Minibinder substitutions against a Nitrospira ankyrin repeat protein

The target is an ankyrin repeat protein from an unclassified Nitrospira, and its sequence here may cover only one domain: MAGDTTGARQSVSGIANRSYLREAWQTILFVAAGHRDVQGVKDTIVSCPDQSLLRCHAYRDIPLDFLKDGNLAGAVEIAQTMGDCGGLPLLLIVVYLMDKGDLVRARETLPHIADDGIRTFILNMMDERQEKDRDRPDTSHP

The site is mostly helical, with both nonpolar and charged side chains. The binder has 74 residues and meets it mainly through helices 1 and 3. It starts as: EMSIVDLLIKLFDQFVEQFGGDDEEFEELEDILNFIDDNDDDDDDDDYSESIFEEYDEFLELFVKLLRRNEKRN

All effects on binding described here, like the structures, are computed by a prediction model and not measured in a laboratory. Each candidate makes one or more substitutions in the running best binder.

The first candidate is Tyr56→Ile + Glu71→Gln, both in helix 3. Tyr56 rests against target Arg60 and Leu88, while Glu71 grazes target Gly117 and Thr120. The modelled interface is plausibly more stable, and both substitutions are kept. The binder shifts, Gln71 hydrogen-bonds to the backbone of target Gly117, and Ile56 makes little contact. The new bond may explain the gain, but neither substitution is tested alone.

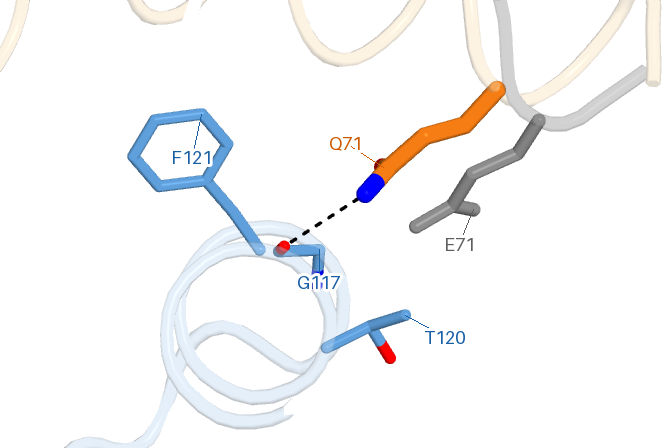
Glu71→Gln beside target Gly117, Thr120 and Phe121, with the old side chain gray, the new one orange and target residues blue. These views use one predicted model apiece and draw its polar contacts as dashes; the text goes by what most predictions agree on, which may be fewer bonds.

Phe19→Tyr + Asp57→Ser + Arg68→Lys alters a helix 1 contact with target Phe121 and two helix 3 salt bridges, to target Arg60 and Asp115. The predicted effect on binding is strongly unfavorable. No reliable bound arrangement emerges, so contacts cannot show which change is responsible.

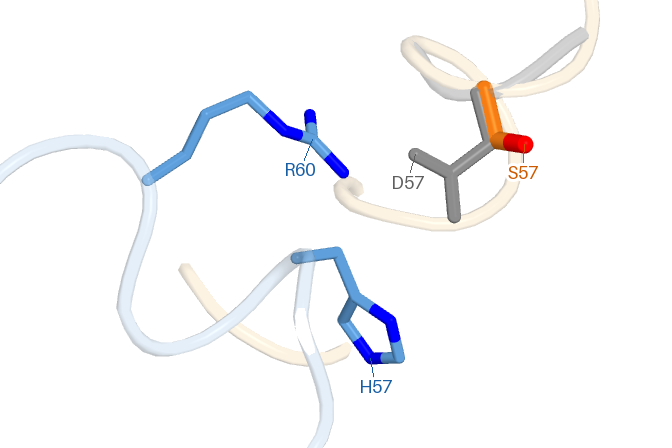
Asp57→Ser, overlaid on the earlier pose, near target His57 and Arg60.

In Leu7→Ile + Glu50→Pro, the helix 1 leucine sits among target Leu64, Leu92, Val95 and Tyr96, and the helix 3 glutamate pairs with target Arg55. Predicted affinity stays where it was, and the running best stands. Ile7 retains only Leu92 and Val95, and the salt bridge disappears, suggesting that the lost contacts are dispensable.

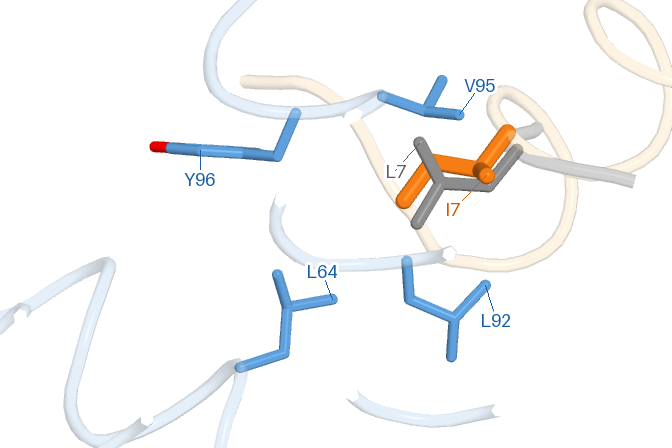
Leu7→Ile among target Leu64, Leu92, Val95 and Tyr96.

Leu8→His + Val64→Ile changes two marginal contacts: Leu8 in helix 1 brushes target Leu92, and Val64 in helix 3 brushes target Asp115 and Ile118. The complex is expected to form less readily. Ile64 settles against target Leu88 and Ile118, but binder Ile4 loses target Leu92. A polar histidine may be poorly suited beside that leucine.

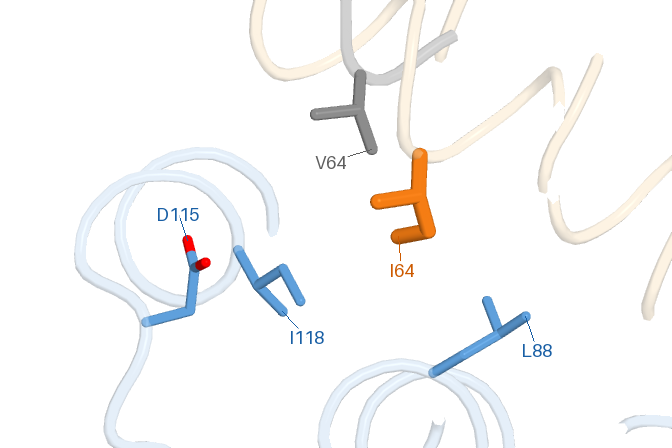
Val64→Ile near target Leu88, Asp115 and Ile118.

Gln18→Leu replaces a helix 1 residue that touches target Phe121 and Asn124 and hydrogen-bonds to the Phe121 backbone. Against the running best, predicted binding is weaker. Leu18 still meets Phe121 but has no amide to offer, so the missing hydrogen bond is the likely cost.

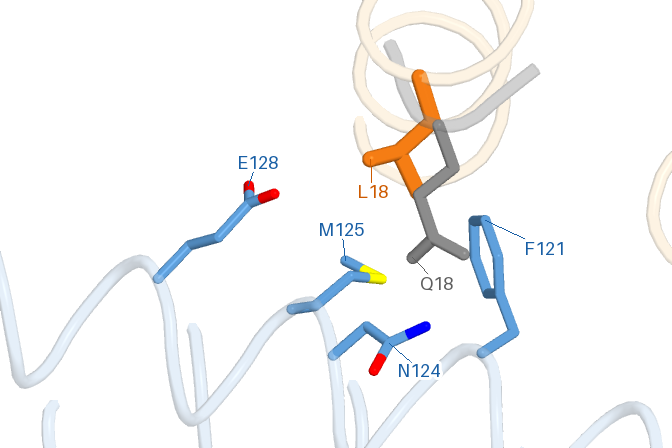
Gln18→Leu beside target Phe121 and Asn124.

Next is Gln14→Lys + Phe53→Leu. Gln14 in helix 1 lies against target Phe121 and Met125 and hydrogen-bonds to target Glu128, while Phe53 in helix 3 touches target His57. The computed interface is plausibly less stable. Leu53 keeps His57 and Lys14 forms a salt bridge with Glu128, but target Phe121 loses its contact with binder Phe15 and its hydrogen bond from binder Gln18. Those losses may outweigh the new charge pair.

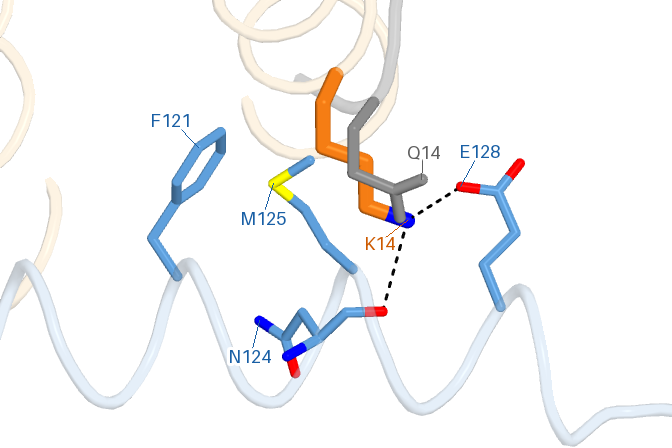
Gln14→Lys near target Phe121, Met125 and Glu128.

Leu7→Val + Phe63→Val changes the leucine amid target Leu64, Leu92, Val95 and Tyr96, and a helix 3 ring that meets target Phe121. The computed call on binding is strongly unfavorable. The binder cannot be placed with confidence, perhaps because two short, beta-branched side chains fill less space and support helices less well.

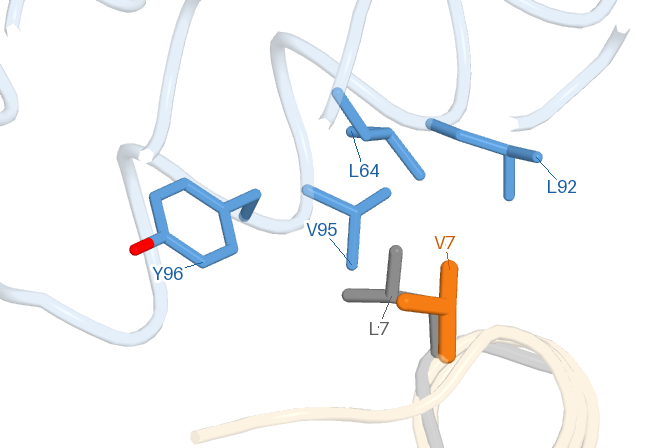
Leu7→Val, overlaid on the earlier pose, among target Leu64, Leu92, Val95 and Tyr96.

Phe15→Pro replaces a helix 1 ring that leans on target Phe121. Predicted affinity falls sharply, and no dependable complex is found. Proline lacks the backbone hydrogen that a helix needs, so it probably distorts helix 1 as well as removing the contact.

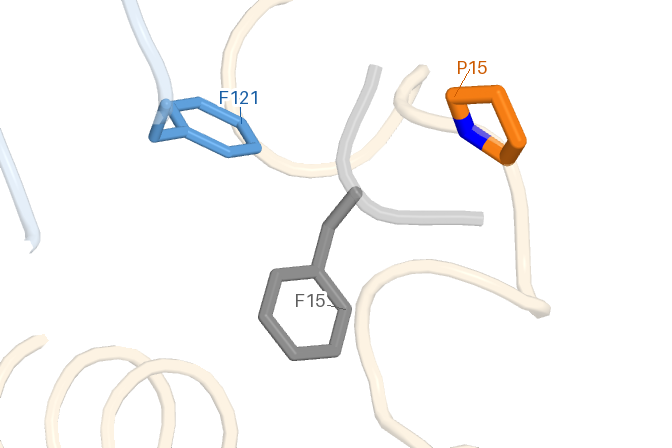
Phe15→Pro, overlaid on the earlier pose, beside target Phe121.

Leu60→Tyr changes a helix 3 residue that touches target Leu88. The complex is predicted to form more readily, and this becomes the running best. Tyr60 keeps Leu88 and reaches target Gly87 and Ile118. Its broad ring probably covers surface that leucine leaves open, helped by the glycine's lack of a side chain.

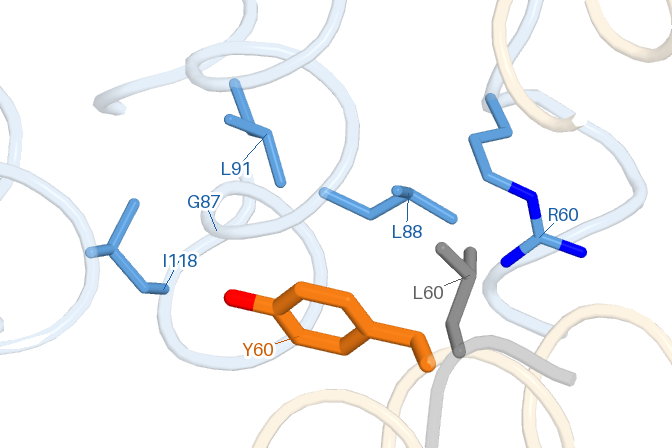
Leu60→Tyr against target Gly87, Leu88 and Ile118.

Glu50→Lys + Tyr60→Ile alters the salt bridge to target Arg55 and the ring spanning target Gly87, Leu88 and Ile118. Modelled binding is weaker than for the running best. Lys50 has no lasting partner, and Ile60 holds only Leu88. Reduced coverage or the charge reversal near Arg55 could be responsible.

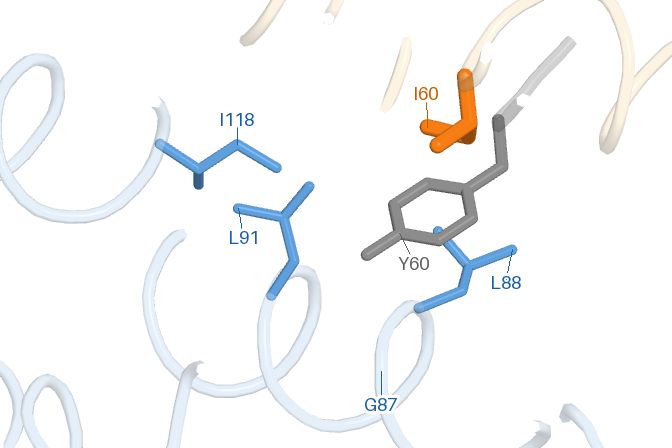
Tyr60→Ile near target Gly87, Leu88 and Ile118.

In Leu11→Ile + Phe53→Tyr, the helix 1 leucine contacts target Leu91 and Val95, and the phenylalanine contacts target His57. The predicted interface is plausibly more stable, and both substitutions carry forward. Ile11 adds target Phe121 and Tyr53 keeps His57, although binder Ile4 and Phe19 each lose a contact. Isoleucine's shape may fit this nonpolar patch better, but its share is not isolated.

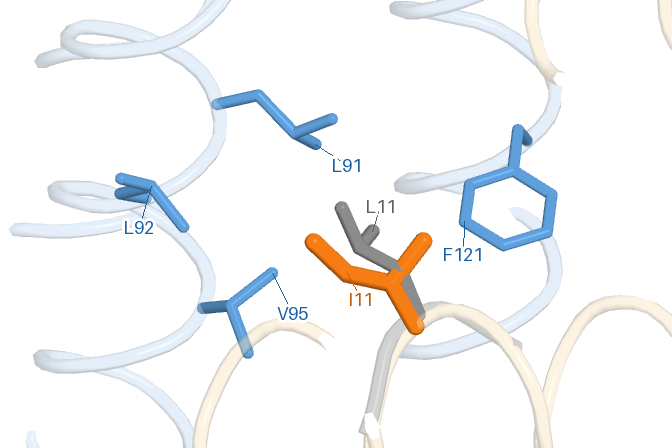
Leu11→Ile among target Leu91, Val95 and Phe121.

Ile11→Arg + Phe63→Leu + Leu67→His changes three neighbors of target Phe121. Ile11 also meets target Leu91 and Val95, and Leu67 in helix 3 meets target Gly117 and Ile118. The prediction for binding is strongly unfavorable, with no trustworthy placement. Burying charged and polar groups against this nonpolar surface is a likely cause.

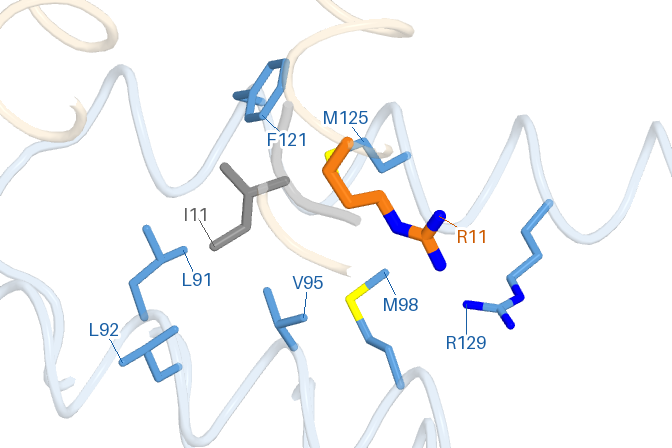
Ile11→Arg, overlaid on the earlier pose, near target Leu91, Val95 and Phe121.

Asp44→Lys + Tyr53→Leu involves a loop residue with no steady target partner and the ring on target His57. Expected affinity is about level, and neither change is kept. Leu53 still touches His57, so that contact seems not to require a ring.

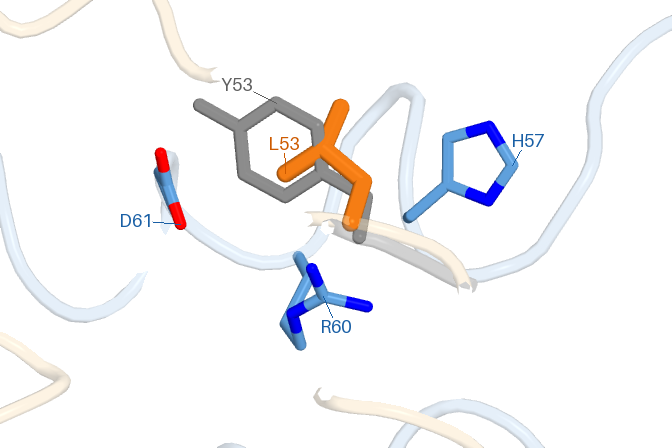
Tyr53→Leu near target His57, Arg60 and Asp61.

Glu1→Asp shortens the binder's first residue, which lightly touches target Lys68 and Tyr96. The modelled complex forms about as readily, so Glu1 stays. Asp1 gains a hydrogen bond to Tyr96 and a salt bridge to target Lys100, but such bonds may be worth little at a mobile chain end.

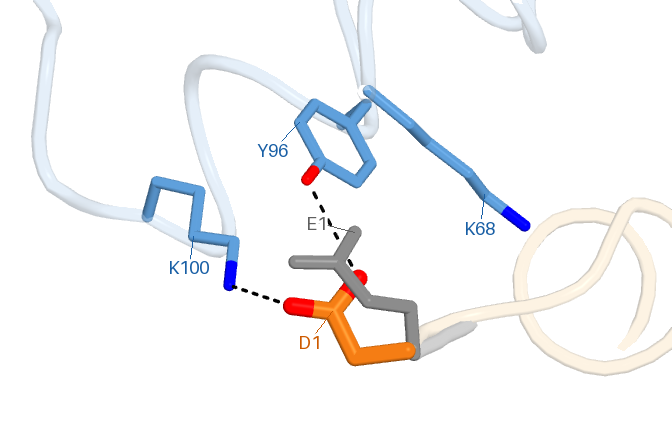
Glu1→Asp near target Lys68, Tyr96 and Lys100.

Leu7→Ile + Gln14→Glu + Tyr60→Leu revisits the leucine beside target Leu92 and Val95, the hydrogen bond to target Glu128, and the ring on target Gly87, Leu88, Leu91 and Ile118. Predicted binding is roughly equivalent to that of the running best, which stands. Ile7 keeps its partners, Glu14 sits near the like-charged Glu128, and Leu60 touches target Arg60 and Leu88. New contacts elsewhere, such as binder Phe63 with target Leu91, may offset the losses.

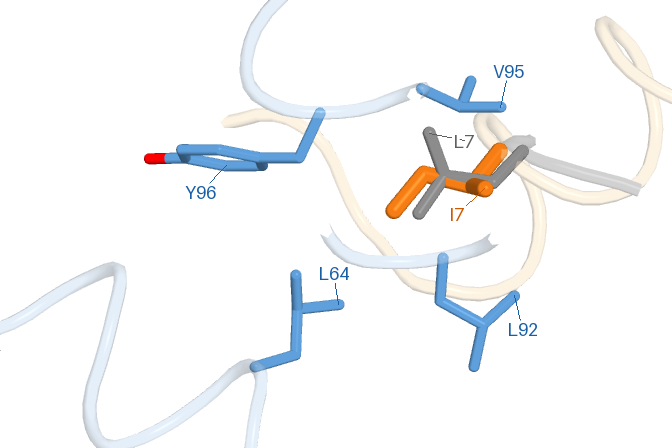
Leu7→Ile with target Leu64, Leu92, Val95 and Tyr96.

In Asp45→Ala + Tyr53→Leu + Asp57→Phe, loop residue Asp45 has no lasting target contact, Tyr53 touches target His57, and Asp57 pairs with target Arg60. The complex is expected to form more readily, and all three are kept. Phe57 lies against target Cys56, His57 and Leu88, and Leu53 meets His57 and Arg60. Trading a salt bridge for broader nonpolar contact plausibly helps, though no candidate isolates it.

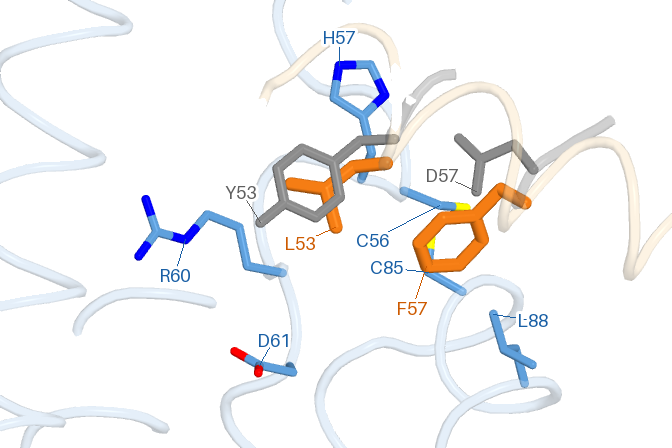
Asp57→Phe and Tyr53→Leu near target Cys56, His57, Arg60 and Leu88.

Glu17→Arg reverses a negative charge in helix 1 that lies close to target Glu128. The predicted effect on binding is neutral, and Glu17 stays. Arg17 turns the repulsion into a salt bridge, but water may screen both interactions.

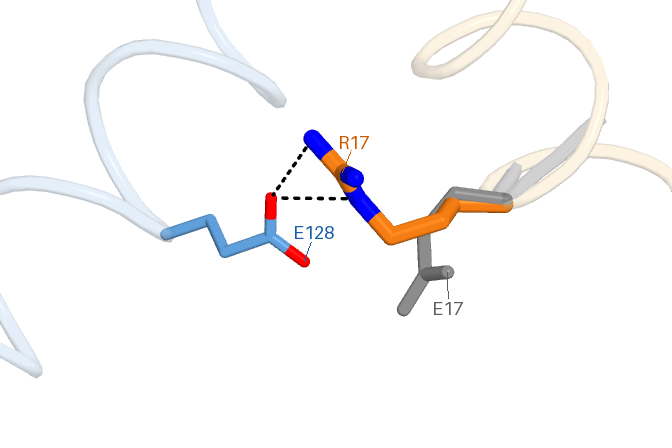
Glu17→Arg beside target Glu128.

The overall best carries Leu11→Ile + Asp45→Ala + Phe53→Leu + Tyr56→Ile + Asp57→Phe + Leu60→Tyr + Glu71→Gln. It is predicted to bind far better than the starting design, with a confidently modelled interface. Its sequence is: EMSIVDLLIKIFDQFVEQFGGDDEEFEELEDILNFIDDNDDDDDADDYSESILEEIFEFYELFVKLLRRNQKRN

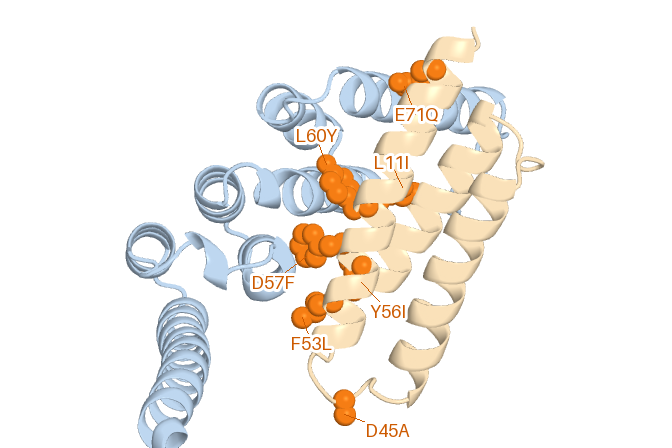
The final complex, with the target pale blue, the binder pale orange and side chains that differ from the start as orange spheres.

For this target, the predictions favor broad nonpolar coverage from two helices. In binder helix 1, that means leucine or isoleucine at position 7 against target Leu92 and Val95, with Ile11 and Phe15 reaching target Phe121. In helix 3, binder Phe63 and Leu67 also surround Phe121, while rings at positions 57 and 60 cover the area around target Leu88, though leucine at 60 is tolerated in one combination. Binder position 53 accepts leucine or a ring, and glutamines at 18 and 71 supply hydrogen bonds to the target backbone.

The predictions disfavor proline within helix 1 and loss of the Gln18 amide, along with combinations that shrink binder positions 7 and 63 to valine or put charged and polar groups at 11 and 67. Extra salt bridges at the rim, from binder positions 1 and 17, bring no clear predicted gain.